# Fitting an antibody Fv to a Prauserella repeat protein

A tryptophan on a β-strand is the only aromatic residue in a mostly helical site of aliphatic and charged side chains. It belongs to our target, a putative repeat protein (TIGR04042 family) from Prauserella, whose sequence here may represent a single domain. All structures and binding outcomes below are computed, and none comes from an assay.

Target: MPEVYFHVRWPDGVSRRFYSPSTVIEEHLRTGGRYRIGDFLERTRAALVVASERVAAVHGFPCGRAAATVVALDDLATDLPADAAVLVERFDR

Starting Fv: VH: QVQLVQSGAEVKKPGASVKVSCKASGFKKNEGRIHWVRQAPGQRLEWMGWIYMLFPVAIYDAKFQGRVTITRDTSASTAYMELSSLRSEDTAVYYCARRKDLNYRLEVWGQGTLVTVSS VL: DIVMTQSPDSLAVSLGERATINCKSSQSLLSSGGGKFRVAWYQQKPGQPPKLLIYWDSTRASGVPDRFSGSGSGTDFTLTISSLQAEDVAVYYCKQRKGYNTFGGGTKVEIK

Co-folded model of the target and the binder:
């Protein structure tokens, strides 16, 4: 499966790179898109569930790296206020 | 009103298994993690593991690896913790817990389930 | 594994006086992004589940009185009750969440 990385600028100005095991994430996030943190998490979780299911269909078990991405995003969002937003900067391989 | 409601107290013999349920209600989505924490009489809180309700991933503390299985039924908004090969030292109150919103803190706790293991 | 060590195991404090509870982690709990530490404090009364007081080392949870404060850095953390009230009699636990989750051994606070 083609892996993809998505780069996201957080409200503190720091850009971070996150892993997806498939390009499905590009159907949920747009380059240059600004998303409220709740909406962003909902979009990324939906995409990563699908991506993990595709990995499981091939390998017989869910993608651990997809789960790690979900955990990392949750951890980073913990201190953000409800109205905080993030900026999707780009995708790469 | 957000809450976690657990199954009732259980009495078990050594060597048996126990399965405790934890039903979530009043939460907007089945997102986030359900954690399991136990407390033996007079002892510290002991984290056992967690499961994502939306994602098929469970993580266990090494002390429980091989004896504990955490599962979920997403349609019922319910998590389960099963502990096998019970010993008297497994006598404890078993809690489930999760965060109230997007914050990564255990703010919502179930009422606890007393599991007593005695011969 | 990150070990959390609390001290003291118990303490008795006169009403209106200051109670201080310490917690030490075996590793730094510094978060990667915010200059905050991944430690929380919980209060537990008999027959009840724990109640969150402080998260991110020093941030009070909603509805927690101002007399509760958290501080510390690196591996050393403190919960302070500035003026002990009768309703503050409980066991207090620190918890880390940098790796998995680990609770401290607890500190029983009593009125002297």
């Amino acid at each position: 499966m083609p892996e993809v990385y998505f780069h996201v600028r957080w409200p503190d100005g720091v850009s971070r790179r996150f892993y997806s095991p498939s390009t499905v994430i590009e159907e949920h996030l747009r380059t240059g898109g600004r998303y409220r943190i709740g909406d962003f998490l909902e979009r990324t979780r939906a995409a990563l569930v699908v991506a993990s299911e595709r990995v499981a269909a091939v390998h017989g078990f869910p993608c651990g790296r997809a789960a790690a991405t979900v955990v990392a995003l949750d951890d980073l969002a913990t201190d953000l206020p409800a109205d905080a937003a993030v900026l999707v900067e780009r995708f790469d391989r | 009103q957000v809450q976690l409601v657990q199954s009732g107290a259980e009495v078990k013999k050594p060597g048996a298994s126990v399965k405790v349920s934890c039903k979530a209600s009043g939460f907007k989505k089945n997102e986030g993690r359900i954690h399991w924490v136990r407390q033996a009489p007079g002892q510290r809180l002991e984290w056992m593991g967690w499961i994502y309700m939306l994602f098929p991933v469970a993580i266990y503390d090494a002390k429980f690896q091989g004896r504990v299985t955490i599962t979920r039924d997403t349609s019922a908004s319910t998590a389960y913790m099963e502990l096998s090969s019970l010993r008297s030292e497994d006598t404890a109150v078993y809690y489930c817990a999760r965060r109230k919103d997007l914050n990564y803190r255990l703010e919502v706790w179930g009422q606890g389930t007393l599991v007593t293991v005695s011969s | 594994d990150i070990v959390m060590t609390q001290s003291p195991d118990s303490l008795a404090v006169s009403l209106g006086e200051r109670a201080t509870i310490n917690c030490k982690s075996s590793q730094s709990l510094l978060s990667s992004g915010g200059g905050k530490f991944r430690v929380a404090w919980y209060q537990q009364k008999p027959g009840q589940p724990p109640k969150l007081l402080i998260y991110w080392d020093s941030t009070r949870a909603s509805g927690v009185p101002d007399r509760f404060s958290g501080s510390g850095s690196g591996t050393d953390f403190t919960l302070t009750i500035s003026s002990l009230q009768a309703e503050d009699v409980a066991v207090y636990y620190c918890k880390q969440r940098k790796g998995y989750n680990t609770f401290g051994g607890g500190t029983k606070v009593e009125i002297k």

Numbering is sequential along each chain. Antibody residues are marked heavy or light, and unmarked residues are the target's. Each step modifies the template, the best design so far, and is compared with it.

At the start, CDR-H2 lies against a hydrophobic patch that includes V49, A67, V70 and V71. Heavy E31 pairs with R45, while heavy R33, light R38 and light R97 converge on D75.

## Step 1: light G34S

Light G34S leaves predicted affinity about the same. Neither glycine nor serine makes steady target contact from this CDR-L1 position, so the added hydroxyl has no evident partner. The template stays.

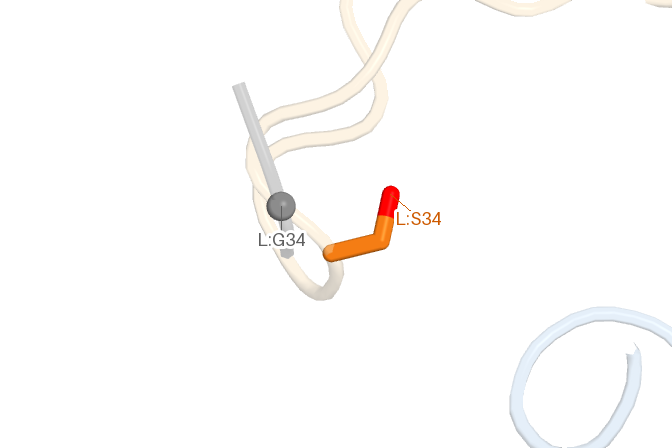
Light G34S, with no target residue near enough to draw; close-ups show old side chains in gray, new ones in orange and target residues in blue. Here and below, any dashes link polar atoms that lie close in one sampled model; a bond that most other predictions lack is treated as absent in the text.

## Step 2: light R97K

Light R97K, in CDR-L3, scores level with the template and is not kept. Lysine retains the charge but loses arginine's salt bridge to D75. Heavy R33 gains one to D74, which may compensate.

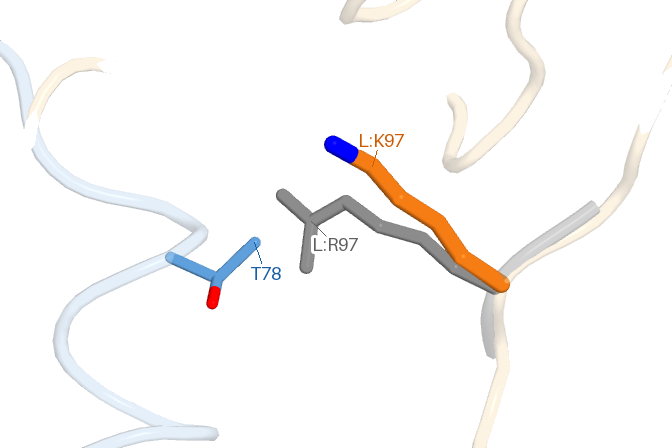
Light R97K near T78, with the old binder laid onto the new pose.

## Step 3: heavy Y104Q

Heavy Y104Q makes little predicted difference, so the template stands. The CDR-H3 tyrosine rests on T78, whereas glutamine finds no lasting contact. Heavy R33 again picks up D74, and the ring's packing appears dispensable.

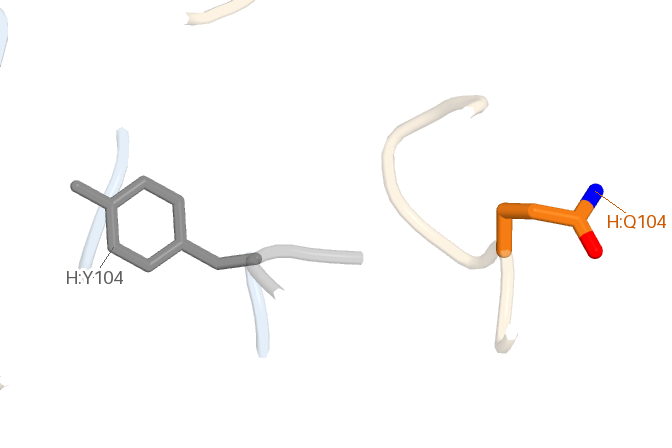
Heavy Y104Q, with the old binder laid onto the new pose and no target residue in range.

## Step 4: heavy R33T

Predicted affinity holds steady with heavy R33T, which is set aside. Threonine gives up this CDR-H1 position's salt bridge to D75, while heavy Y52 gains packing on D74. With two other arginines at D75 in the template, this one may be redundant.

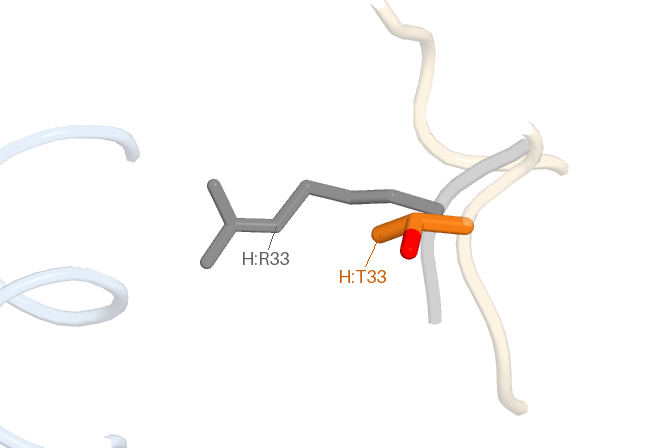
Heavy R33T, with the old binder superposed on the new pose and no target residue close by.

## Step 5: heavy Y52H/F55M

Heavy Y52H/F55M scores above the template and replaces it. In CDR-H2, histidine preserves tyrosine's hydrogen bond to D74 and packing on V70, but releases V71. Methionine covers V49, A66, A67 and V70, without phenylalanine's reach to L48 and S52.

Heavy R33 gains a hydrogen bond to the V71 backbone, and heavy L54 packs on R45. A smaller ring and a flexible side chain may let the loop settle better, though neither substitution can be credited alone.

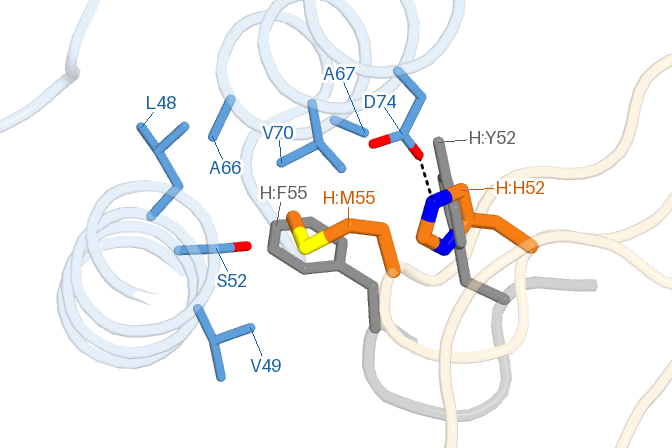
Heavy Y52H/F55M with L48, V49, S52, A66, A67, V70 and D74.

## Step 6: heavy V57I

Heavy V57I is expected to bind about as well as the template and is dropped. The longer CDR-H2 side chain keeps A67 and adds V71, but heavy R33 loses its bond to the V71 backbone. The two effects may cancel.

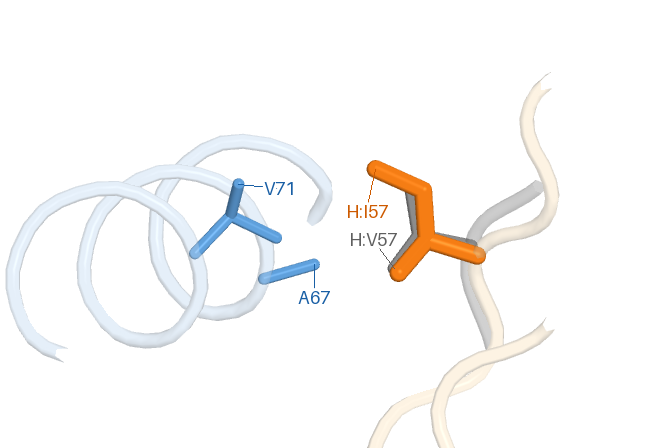
Heavy V57I beside A67 and V71.

## Step 7: heavy Y104A

With heavy Y104A, predicted affinity is essentially unchanged, as is the template. The tyrosine has no steady contact in this pose, and neither does alanine; heavy L102 gains packing on D74. As with glutamine, losing the ring seems to cost little.

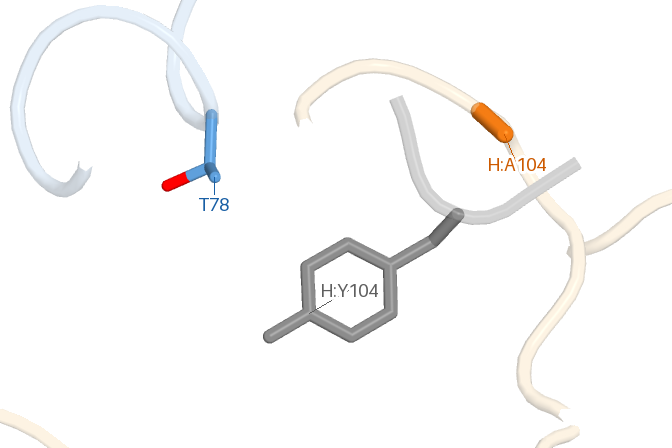
Heavy Y104A near T78.

## Step 8: heavy R99N/light S32R

Heavy R99N/light S32R scores on a par with the template and goes no further. In CDR-H3, asparagine loses a glancing contact with T78. In CDR-L1, serine only brushes D12, R16, L76 and D79, while arginine packs on L76 without forming a salt bridge. Heavy R33 loses its bond to the V71 backbone, perhaps offsetting that packing.

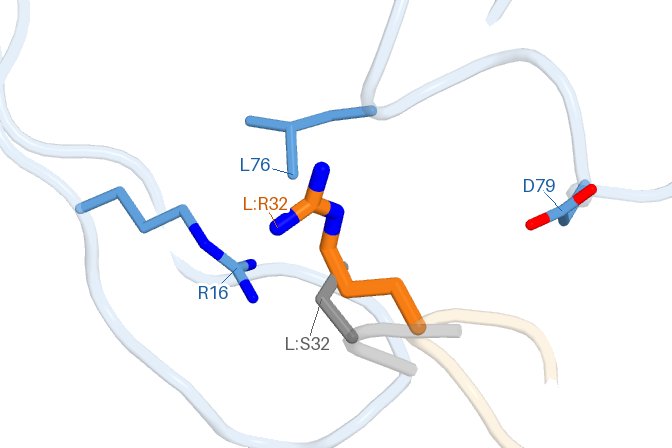
Light S32R with R16, L76 and D79.

## Step 9: light G99K

Predicted affinity is higher with light G99K, which joins the template. Neither residue at this CDR-L3 position holds a target contact, but nearby light R97 gains a hydrogen bond to the T78 backbone. The benefit may be indirect: replacing glycine could restrain the loop, or the positive charge could suit this acidic region.

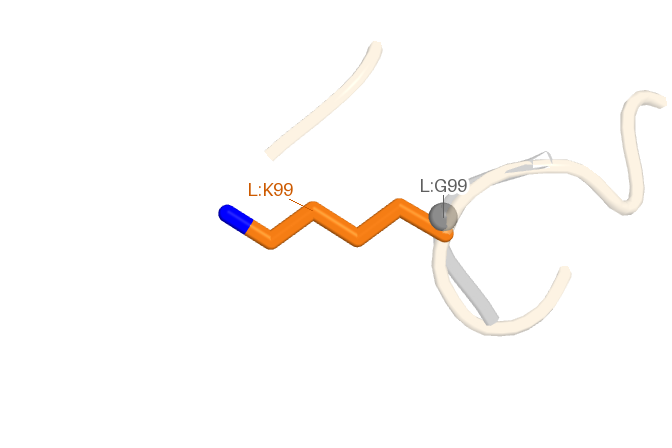
Light G99K, with no target residue close enough to show.

## Step 10: light R97H

Light R97H is expected to be a weaker binder and is rejected. The arginine now bonds to the backbone and side chain of T78 and pairs with D79. Histidine, shorter and mostly neutral, does none of this. Heavy L102 also loses I37, and light R38 its bond to T78.

Lysine was tolerated here in the starting design, so the charge may matter, or the position may have grown more important as its contacts changed.

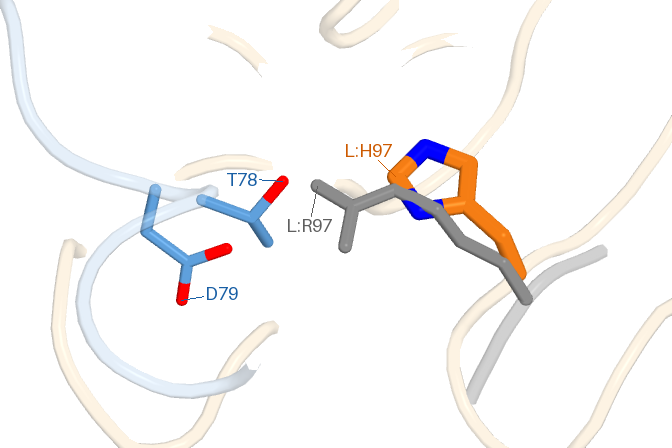
Light R97H beside T78 and D79.

## Step 11: light G33I

Light G33I scores far above the template and is carried forward. Glycine in CDR-L1 only grazes D12, whereas isoleucine packs against W10, D12, L76, D79 and L80. Covering the tryptophan and leucines with a branched hydrocarbon probably drives the gain.

The polar network also shifts. Heavy R99 gains a hydrogen bond to T78, and light S31 one to D79. Light R38 loses its bonds to T78 and the D75 backbone, and light R97 its bond to the T78 backbone.

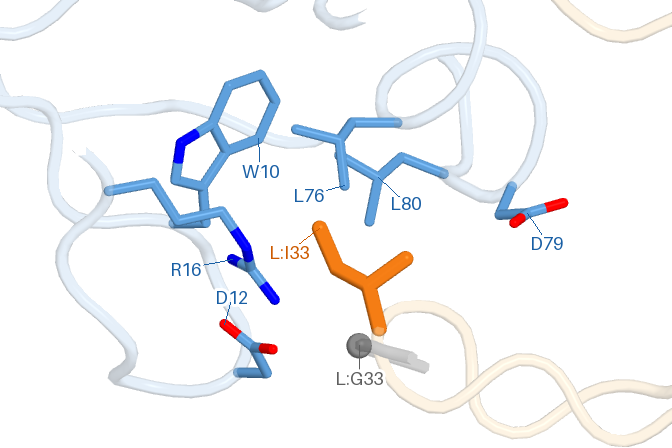
Light G33I among W10, D12, R16, L76, D79 and L80.

## Step 12: light S31D/I33L

Predicted affinity is far lower with light S31D/I33L, so the template remains. The variant yields no reliable pose, leaving no new contacts to inspect. Aspartate puts a negative charge where serine bonds to D79, and leucine alters the branching that fits beside W10. Either change, or both, could be responsible.

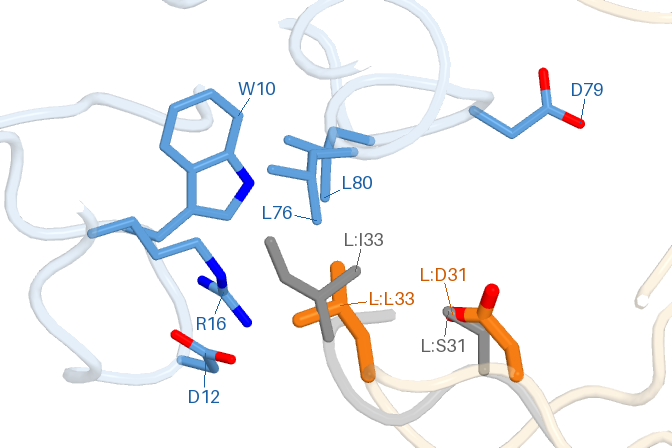
Light S31D/I33L with W10, D12, R16, L76, D79 and L80.

## Step 13: heavy G32N/light S31A

Heavy G32N/light S31A scores below the template and is discarded. Alanine still packs on D79 but lacks serine's hydrogen-bonding hydroxyl. The CDR-H1 asparagine, like the glycine it replaces, has no steady target contact.

Elsewhere, heavy K29 loses its salt bridge to E42, heavy R99 its bond to T78, and light I33 its packing on L76. The cost cannot be assigned to one substitution.

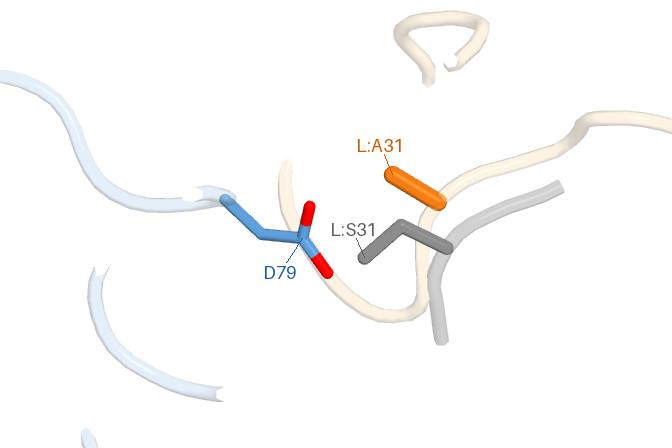
Light S31A beside D79.

## Step 14: heavy R99Y

Heavy R99Y lowers predicted affinity and is not adopted. Arginine hydrogen-bonds to T78, which tyrosine only skims. Light R38 and light R97 recover hydrogen bonds, but heavy L102 leaves L41 and the salt bridges to E42 and R45 disappear.

The ring may unsettle the heavy chain's fit. Asparagine was tolerated in step 8, but in a paired change made before this arginine bonded to T78.

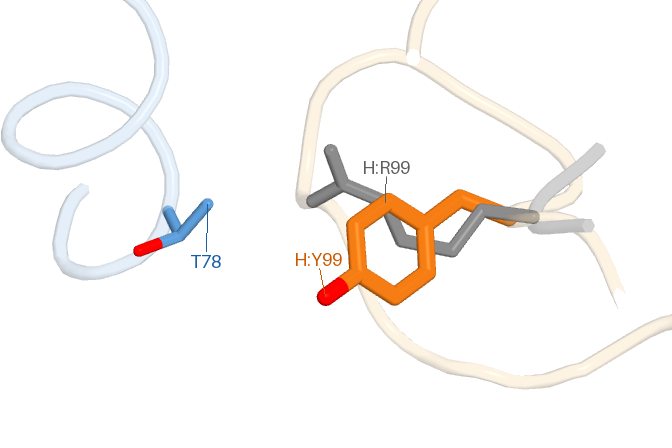
Heavy R99Y next to T78.

## Step 15: heavy K29V/light G34S

A weaker binder is expected from heavy K29V/light G34S, and the template is retained. Valine in CDR-H1 cannot replace lysine's salt bridge to E42, and heavy E31 loses R45 too. The light-chain serine packs on D79, which glycine hardly reaches. The lost charge pairs are the likelier cause, although light G34S was neutral only on an earlier template.

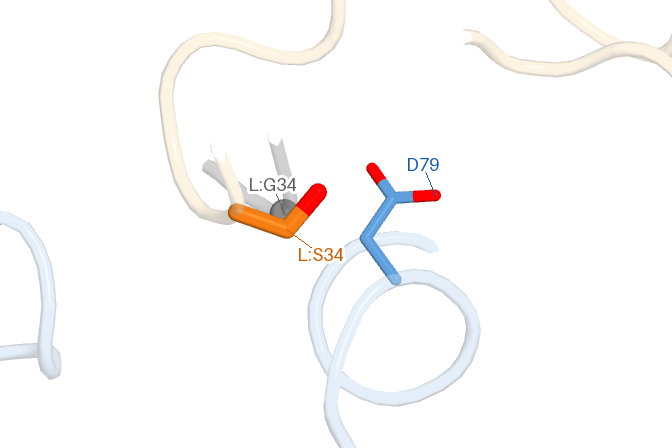
Light G34S beside D79.

## Step 16: light I33R

Light I33R scores far below the template and is rejected. Arginine keeps packing on D79 but abandons W10, D12, L76 and L80, forming no salt bridge despite the nearby acids. Light S31 loses its hold on D79, and heavy R99 its bond to T78. A long, charged side chain seems poorly suited to this partly hydrophobic recess.

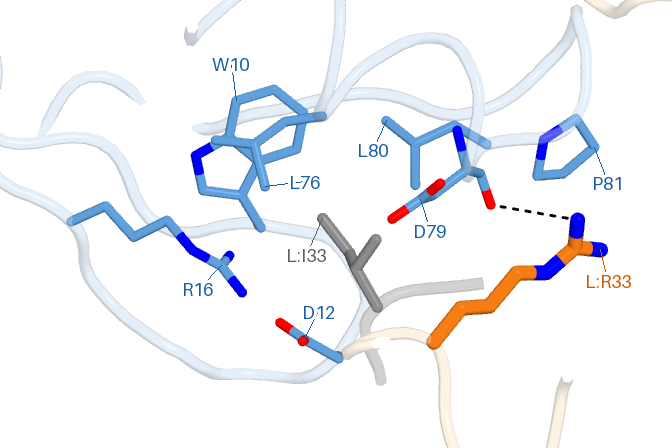
Light I33R with W10, D12, R16, L76, D79, L80 and P81.

## Step 17: heavy L102I

Heavy L102I brings no clear change in predicted affinity and is not kept. In CDR-H3, leucine touches I37, L41 and A77, while isoleucine retains only L41. Heavy Y104 also leaves T78. Hydrophobic contact with L41 may be enough here.

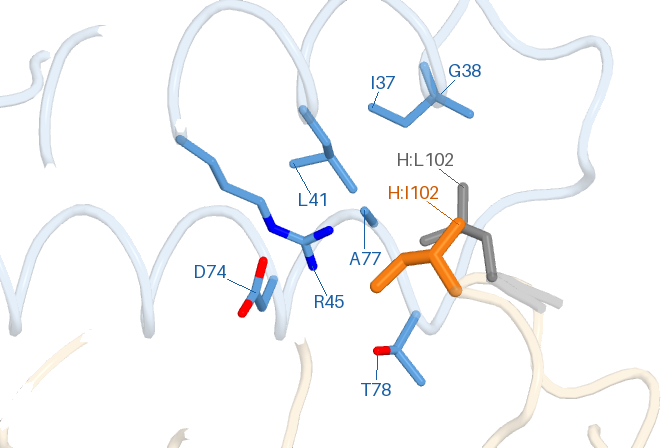
Heavy L102I among I37, G38, L41, R45, D74, A77 and T78.

## Step 18: heavy G32R

Predicted affinity is lower with heavy G32R, so the template stands. Neither residue makes steady target contact. The heavy N30 backbone gains a bond to R45 and heavy L54 packs on V49, but heavy K29 and heavy E31 lose their salt bridges. Since the E42 pairing also vanishes in the asparagine variant, glycine may permit the CDR-H1 shape that positions these charges.

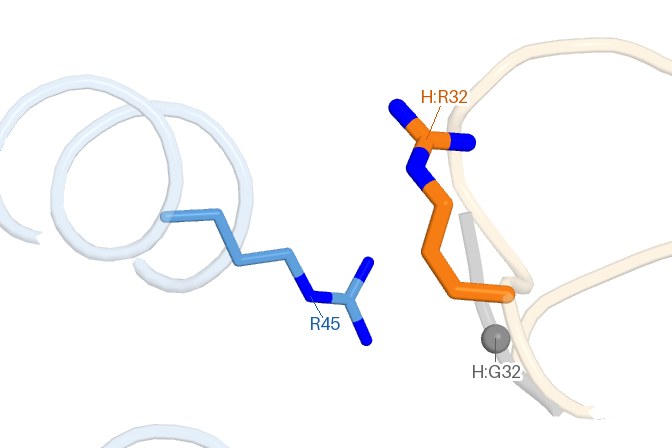
Heavy G32R near R45.

## The resulting design

The best design carries heavy Y52H/F55M and light G33I/G99K. It scores far above the starting Fv, and its predicted interface is moderately confident.

Final Fv: VH: QVQLVQSGAEVKKPGASVKVSCKASGFKKNEGRIHWVRQAPGQRLEWMGWIHMLMPVAIYDAKFQGRVTITRDTSASTAYMELSSLRSEDTAVYYCARRKDLNYRLEVWGQGTLVTVSS VL: DIVMTQSPDSLAVSLGERATINCKSSQSLLSSIGGKFRVAWYQQKPGQPPKLLIYWDSTRASGVPDRFSGSGSGTDFTLTISSLQAEDVAVYYCKQRKKYNTFGGGTKVEIK

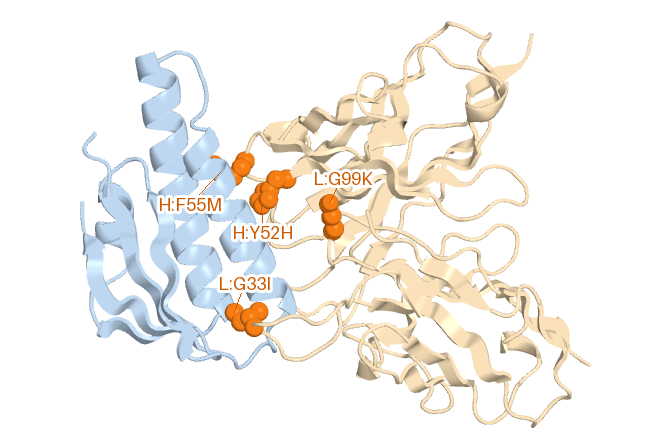
The final complex, with the target pale blue, the binder pale orange and side chains that differ from the start as orange spheres.

## What this target wants

The predictions most clearly favor isoleucine at light 33, against W10, L76 and L80. Around it, they favor polar partners for T78 and D79: a small hydrogen-bond donor at light S31 and arginines at light R97 and heavy R99. Light R38 and light W56 also engage D79, though neither is varied. Lysine is preferred to glycine at light 99, apparently indirectly.

On the helical hydrophobic patch, the predictions favor heavy H52 and heavy M55 together, combining a hydrogen bond to D74 with flexible nonpolar packing. Heavy 102 accepts leucine or isoleucine against L41. In CDR-H1, they favor heavy K29 opposite E42 and heavy E31 opposite R45, with glycine retained at heavy 32. Heavy R33 and heavy Y104 appear replaceable on the early templates.

The models argue against arginine at light 33, histidine at light 97, tyrosine at heavy 99, the light S31D/I33L pair, and changes that disrupt the CDR-H1 salt bridges to E42 and R45.